Side-chain swaps in a minibinder against a Rhabditida ion-channel protein

The target was a neurotransmitter-gated ion-channel ligand-binding domain-containing protein from Rhabditida.

Target sequence: MRRLCSAIIIIAVFSTFINGAKSPLEQKLFKNYDPKHRPVKQDSTTTQVAVYLSIGHIEKVDEYEQTMLVHGYLWATWTDEYLNWTPAENNNVTMLQIDSWQIWQPALALYNSARGNSWHLYMHGLPSTVFSSGKVWASGSFSFFVTCQFDFSEWPYDTQSCPIVIADWVYDLSRVNLSDPSGKPAVRLSYDPLGDANAKKHEYQKKF

Starting minibinder sequence: MDPLLAFALFVQKQDPDVSGQKPDVEVRRNPDGNTYFVILTYYERNKDTGELEPKKVYAAVVDDNGDILFIVEVG

Folding the sequences together gives this model.
Amino acid sequence: MRRLCSAIIIIAVFSTFINGAKSPLEQKLFKNYDPKHRPVKQDSTTTQVAVYLSIGHIEKVDEYEQTMLVHGYLWATWTDEYLNWTPAENNNVTMLQIDSWQIWQPALALYNSARGNSWHLYMHGLPSTVFSSGKVWASGSFSFFVTCQFDFSEWPYDTQSCPIVIADWVYDLSRVNLSDPSGKPAVRLSYDPLGDANAKKHEYQKKF
Amino acid sequence: MDPLLAFALFVQKQDPDVSGQKPDVEVRRNPDGNTYFVILTYYERNKDTGELEPKKVYAAVVDDNGDILFIVEVG
Repeated sequence: MRRLCSAIIIIAVFSTFINGAKSPLEQKLFKNYDPKHRPVKQDSTTTQVAVYLSIGHIEKVDEYEQTMLVHGYLWATWTDEYLNWTPAENNNVTMLQIDSWQIWQPALALYNSARGNSWHLYMHGLPSTVFSSGKVWASGSFSFFVTCQFDFSEWPYDTQSCPIVIADWVYDLSRVNLSDPSGKPAVRLSYDPLGDANAKKHEYQKKF
Repeated sequence: MDPLLAFALFVQKQDPDVSGQKPDVEVRRNPDGNTYFVILTYYERNKDTGELEPKKVYAAVVDDNGDILFIVEVG
């Protein structure tokens, strides 16, 4: 028995494929733009990258493997010194949606990944918002499989922590600095070894 | 309380340059979450032309309880 299926499904993808023509503003901004270079006019300027993690769902905490599988969203913002304009000179445009591969992005990585090939953060699938000040706002979903350091020395009353450590893997602290923009303390997961894994944690660190 | 009202009041309290001014508000629901991307745009009148021009822009992520998760001046 053979089934013939001739359904043609046209999926509209929100991407650069729909918009082939750039506005005059975008043409001006990207004329000499190089997304491979850190977007500072002086090399001594540190690129400040604010990173925020929103924990959506903890799928698994594994005491024997000392691991956690967690899902959520990441937001990052920084200043691109080459992507600014005056709105009044550009039809009062205050922001643009720009494909993430067209602009420089910090090389964020998960430092404490429990899987060797899952430590790269993925922010490339969605357009970034570029504001007239040069501020770039990027976001993406994440699924992190992280290592934990459990301490059972005070069992059964001990509390465990599973940090999520994010670092820039290309640049040192003098060039790219990661921070929490909210002013709130980082969320920390605490794990009760009696099986209560309700805690959340994230932590921003610059490698080196 | 209305999450957008709470957010606008928070900005007015923190930034005296926009105190008493009404912003334009743009809100988008984030794809898979219970969070919202919120943009406030404050205007000023140009002394030479008399036309309204953007002065300050704030962006934030707000949850469905109205709590501000992430806020920054972006323009």

The structures and binding effects described here are computed predictions, and none was measured by experiment.

1. In models of the complex, the F70W variant bound about as favorably as the starting design, which remained the parent sequence. F70, on the binder's fourth strand, lay against target A50, Y52, W75, T77, W137 and P181. Tryptophan gave up A50 and Y52, reached target A76 and kept the rest, so the larger ring apparently exchanged one part of this aromatic-rich surface for another.

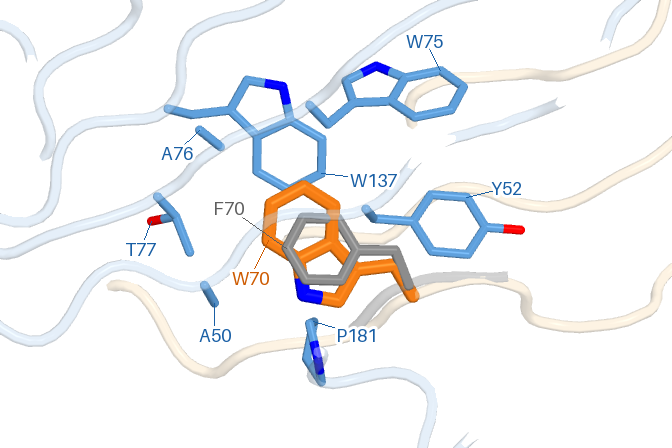
F70W, with the old side chain in gray, the new one in orange, and target residues including Y52, W75 and W137 in blue. Throughout, dashed lines are the polar contacts of just the one model drawn; the discussion ignores those that don't recur across predictions.

2. With I39T, predicted binding was essentially unaffected, and the swap was not kept. I39, on the binder's second strand, rested on target M95 and F131. The smaller, more polar threonine could not be placed reliably, so the basis for this tolerance was unclear.

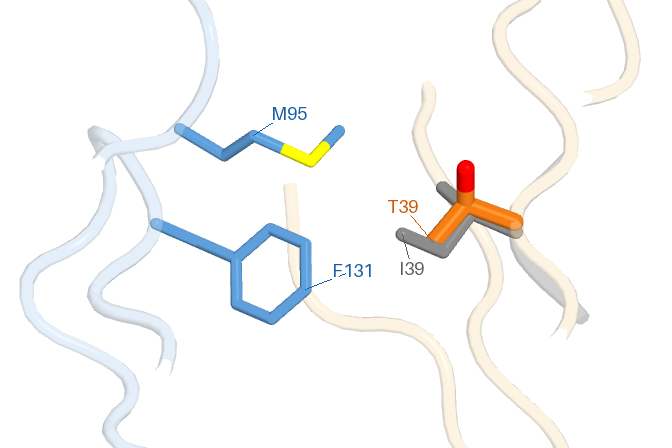
I39T beside target M95 and F131.

3. The modelled interface after F37L+F70D was plausibly less stable. Binder F37, on the second strand, and F70 had both met target W137, and the variant had no dependable bound arrangement. Removing two rings while bringing a charge to a largely nonpolar patch was a likely cause, though neither swap could be blamed alone.

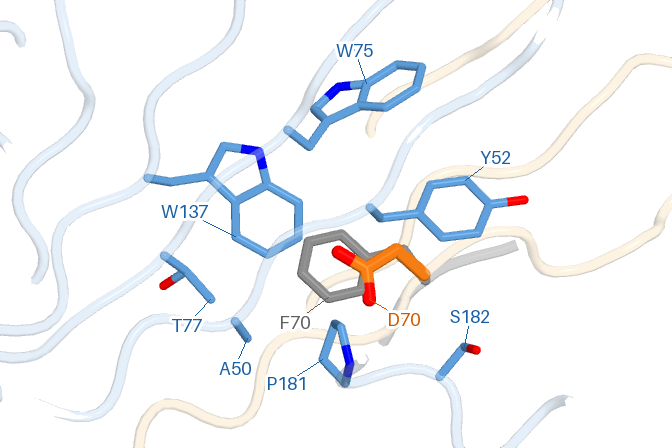
F70D, with the variant overlaid on the earlier pose, near target Y52, W75, W137 and P181.

4. T35V probably impaired binding, according to the prediction. T35, on the binder's second strand, only grazed target W75, and the position of the valine was uncertain. Since the two side chains are similar in shape, the result suggested that polarity was useful at this margin of the interface.

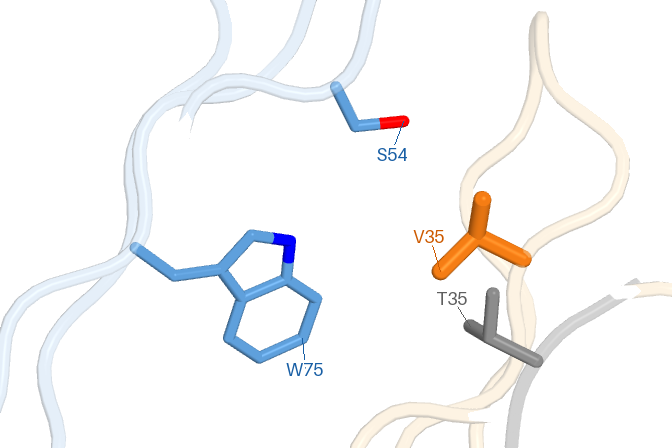
T35V beside target S54 and W75.

5. The computed effect of R28P+F37N was to reduce binding. Binder R28, on the first strand, had brushed target M95, Q97 and T129, while F37 had leaned on target W137. Neither replacement could be located with confidence. Proline, which lacks an amide hydrogen, may have disturbed the strand, or asparagine may have been a poor substitute for the ring.

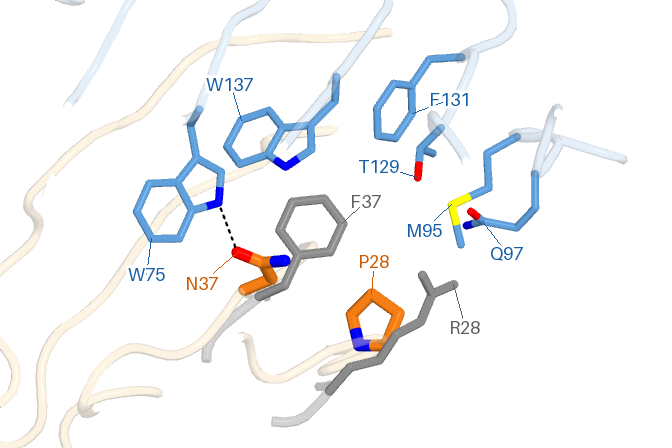
R28P+F37N near target M95, Q97, T129 and W137.

6. In the modelled complex, V27M+V72D bound more favorably than the parent sequence and took its place. On the binder's fourth strand, V72 had touched target W137, whereas aspartate formed a salt bridge with target K135. Binder L52 also gained a backbone hydrogen bond to target N92, and binder A59 reached target F131. Position 27 had no lasting contact before or after, making the charge pair the likelier, though unproven, explanation.

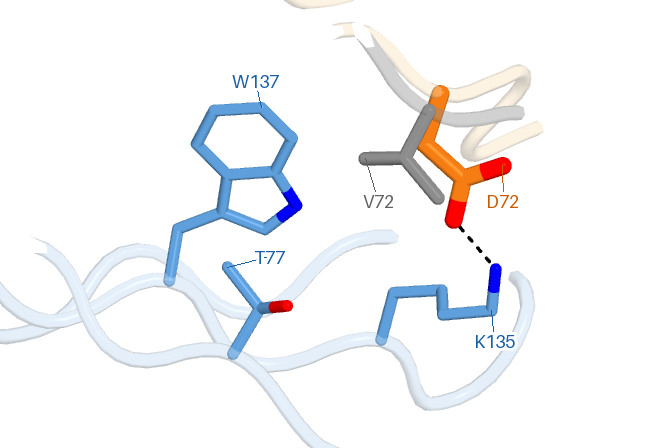
V72D beside target T77, K135 and W137.

7. With R28K+D72I, predicted binding suffered. Neither residue at binder position 28 engaged the target steadily. Isoleucine exchanged the salt bridge for nonpolar contact with target F131 and W137, and the binder shifted. Its V61 reached target W137, but its I39 left F131, its A59 left W137, and its V74 lost a backbone hydrogen bond to target S133. The new packing seemed insufficient to cover these losses.

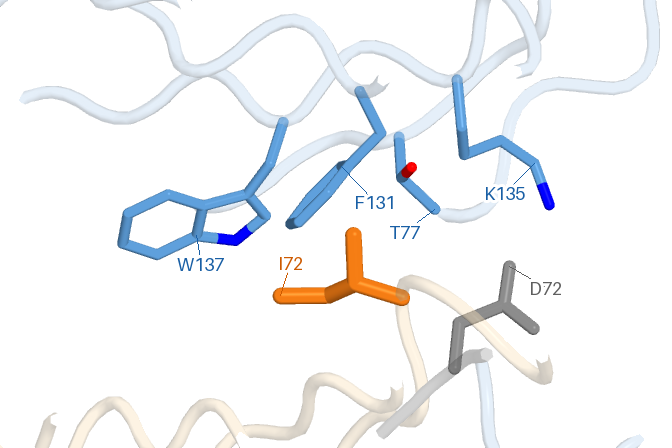
D72I near target F131, K135 and W137.

8. After N34K+V61I, the computed interface was plausibly as stable as before. Lysine gave a previously unengaged binder loop position a hydrogen bond to the backbone of target I55. On the third strand, isoleucine kept valine's contact with target W75 and added W137. These additions brought no evident benefit, and the parent sequence stood.

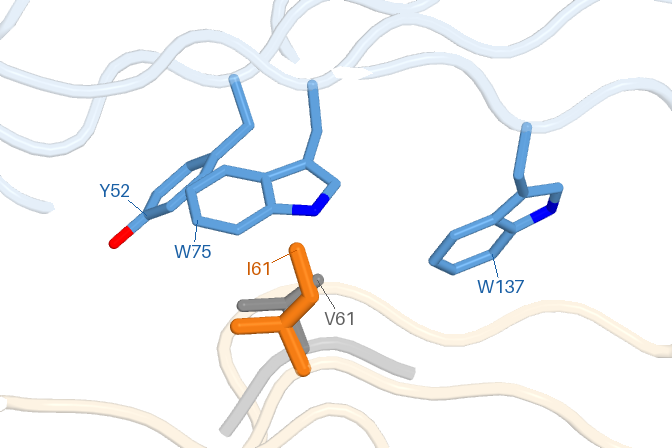
V61I beside target Y52, W75 and W137.

9. I39V+E73L probably made no difference to predicted binding, and the pair was set aside. Valine met target M95 and F131 as isoleucine had. Binder position 73, on the fourth strand, only skimmed target K135 with either side chain. The swaps could have been individually neutral or could have offset each other.

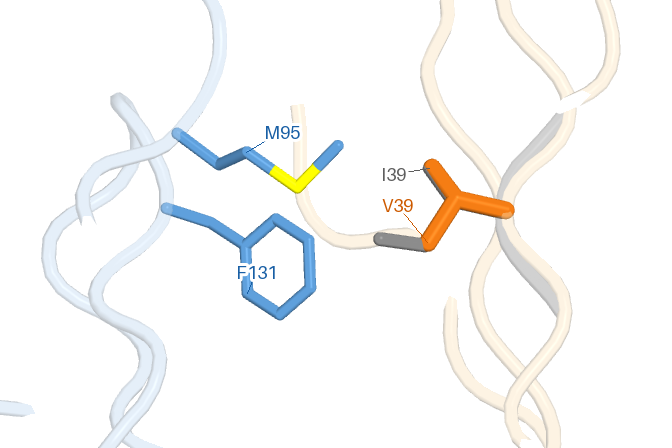
I39V, with the old binder overlaid on the new pose, beside target M95 and F131.

10. What V74L did to predicted binding was to reduce it sharply. V74, on the binder's fourth strand, nestled among target F131, K135 and W137 while its backbone hydrogen-bonded to target S133. The leucine variant gave no trustworthy pose. Leucine is also nonpolar, but it is longer and branches farther from the backbone, which pointed to a mismatch of shape.

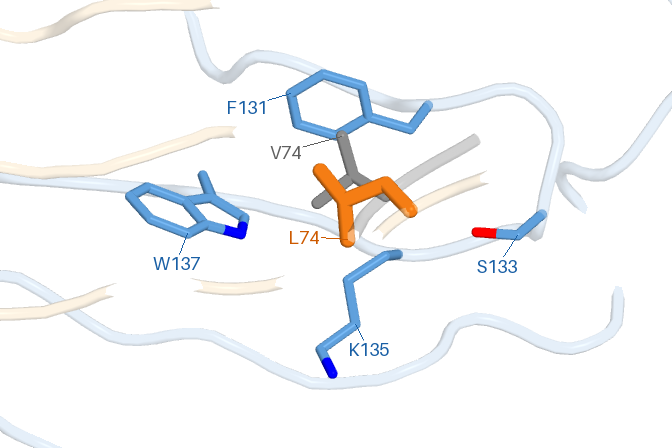
V74L among target F131, S133, K135 and W137.

11. The E53I+A59S variant was modelled as binding less favorably than the parent sequence. On the binder's third strand, E53 had lightly touched target A88 and N92, and A59 had sat against target F131 and W137. A hydroxyl might be costly to bury beside those rings, but the new contacts were unresolved and E53I could also have contributed.

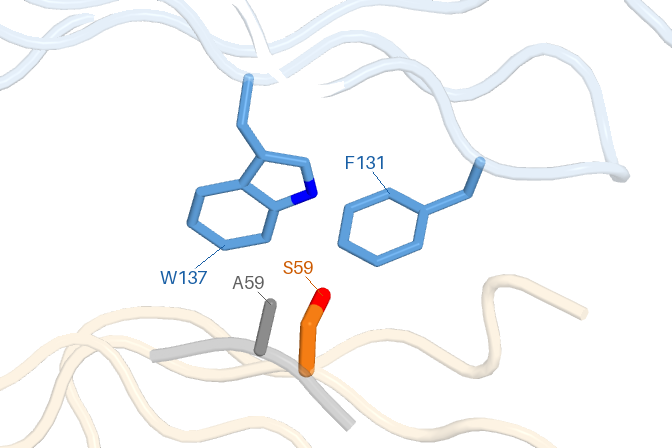
A59S beside target F131 and W137.

12. With A60G+V74E, computed binding suffered. Glutamate preserved valine's contacts with target F131, S133, K135 and W137 and added a hydrogen bond to W137, which binder position 60 continued to graze. The contacts thus did not explain the loss. Partial burial of a charge, or a third strand loosened by glycine, might have been responsible.

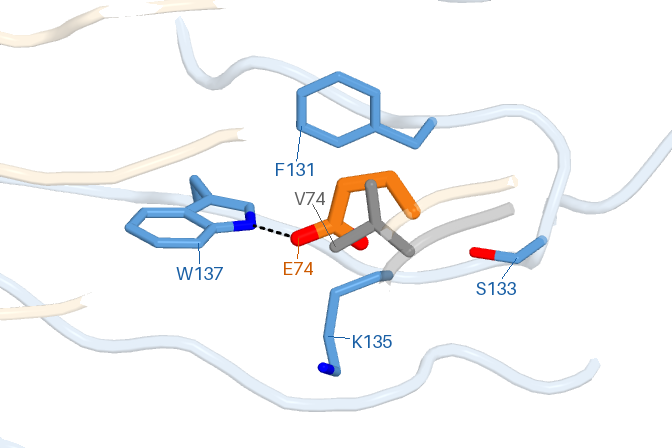
V74E among target F131, S133, K135 and W137.

13. The predicted interface after T35D was plausibly as stable as before, and the parent sequence was retained. Threonine here made marginal contact with target S54, and aspartate did so with target Y52, S54 and W75. Taken with T35V, this suggested a peripheral site more accepting of polar side chains than of nonpolar ones.

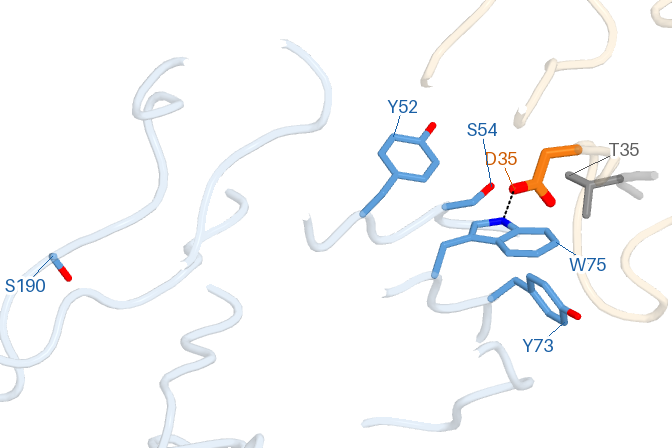
T35D near target Y52, S54 and W75.

14. D72S probably impaired binding in the model. Serine replaced the salt bridge to target K135 with a hydrogen bond and touched target W137, while binder F70 picked up target Y52. As a lone swap, it supported the inference that the negative charge at position 72 was worth more than a neutral bond to the same lysine.

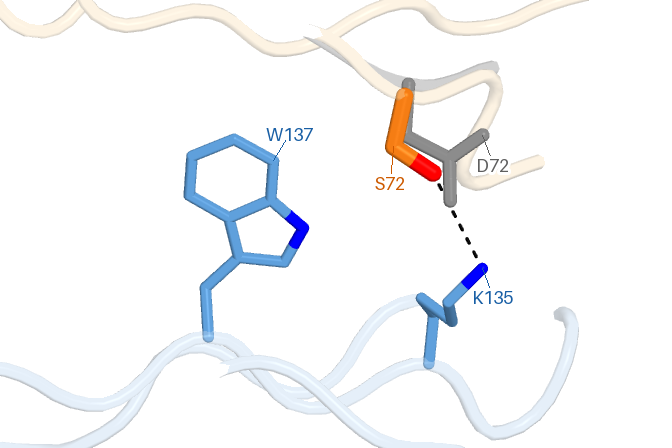
D72S beside target K135 and W137.

15. The predicted effect of I39V alone was to improve binding, and it joined the parent sequence. Valine, one carbon smaller, still met target M95 and F131. Binder E73 gained a backbone hydrogen bond to target K135, and binder F70 traded target A50 and T77 for Y52. A compact nonpolar residue may have let the sheet settle better, a benefit that E73L had apparently cancelled in variant 9.

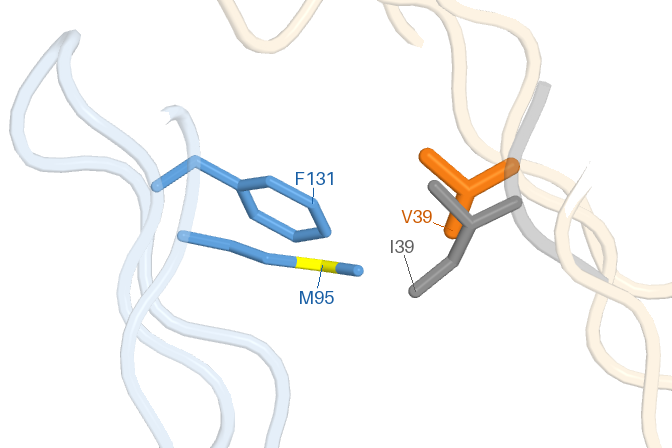
I39V beside target M95 and F131.

16. In the computed complex, P31L bound less favorably than the parent sequence. Both residues touched target Y73 from a binder loop, but other contacts disappeared: binder F37 with target W75, binder F70 with target Y52, and the backbone bond from binder E73 to target K135. Proline's rigidity may have helped to align the strands with the target.

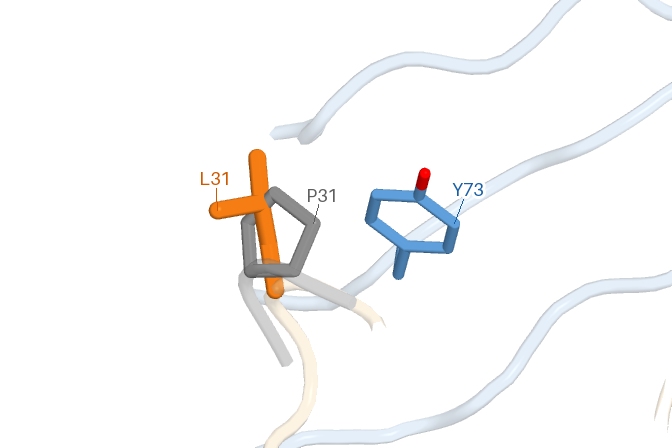
P31L beside target Y73.

17. With L4A+I71F, predicted binding improved greatly, and both swaps were carried forward. Position 4, in the binder's first helix, had no persistent target contact in either form. On the fourth strand, I71 had none either, and phenylalanine only grazed target W137. Binder F37 gained target T129, while binder D32 lost a hydrogen bond to target S54. Such modest changes did not account for the gain, which may have arisen from repacking within the binder by either swap.

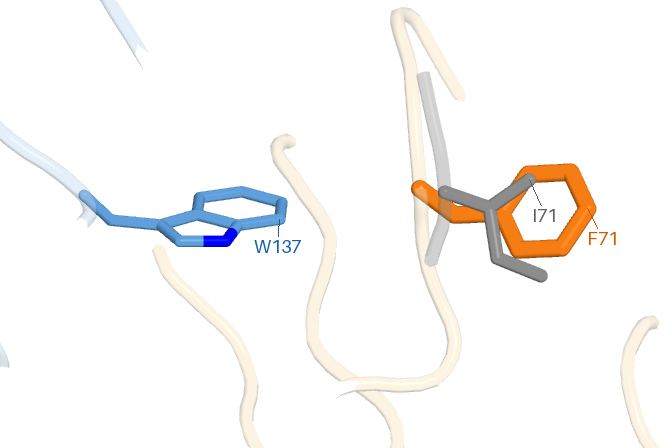
I71F beside target W137.

18. After N30Y+D32I, the modelled interface was plausibly as stable as before, and neither loop swap was kept. Tyrosine added target Y73 to asparagine's contact with W75, and isoleucine added target G72 to aspartate's contact with Y73. Binder R28 gained a hydrogen bond to target Q97, but binder P31 lost target Y73, so the loop seemed to redistribute its contacts without net advantage.

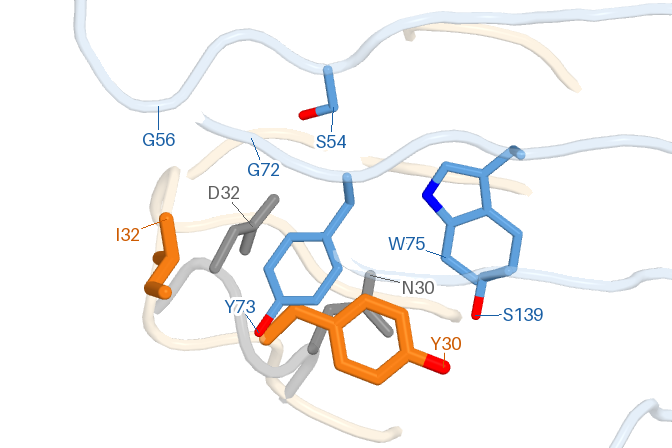
N30Y+D32I near target S54, G72, Y73 and W75.

The best design overall was variant 17, which carried L4A+V27M+I39V+I71F+V72D. It was predicted to bind far better than the starting design, with a confidently modelled interface.

Final sequence: MDPALAFALFVQKQDPDVSGQKPDVEMRRNPDGNTYFVVLTYYERNKDTGELEPKKVYAAVVDDNGDILFFDEVG

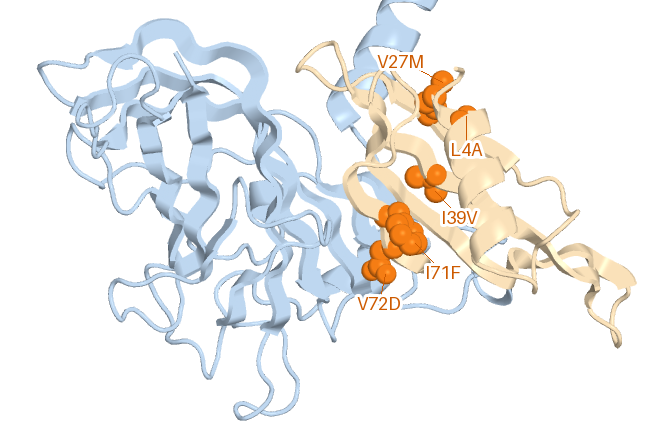
The whole final complex, with the target in pale blue, the binder in pale orange, and side chains that differ from the start as orange spheres.

The predictions favored a largely nonpolar binder sheet laid over target Y52, W75, F131 and W137. Aromatic rings at binder positions 37 and 70 covered much of this surface, supported by V57, A59, V61 and L69, while binder L52 and P54 met the region around target N92. Valine was the preferred residue tried at binder position 39, against target M95 and F131, and at position 74, whose backbone bonded to target S133. Position 72 did best with a negative charge facing target K135, position 31 with proline, and position 35 with a polar side chain. Binder A4 and F71 were favored as a pair, for reasons the contacts left open.

The predictions disfavored leucine at binder position 74 most strongly, and also leucine at 31, valine at 35 and loss of the charge at 72. Variants that removed the rings at 37 or 70, made 59 or 74 polar, or put proline or glycine into a strand also fared worse, although each carried more than one swap. Extra contacts from binder positions 30, 32, 34 and 61 offered no predicted advantage in the pairs tried.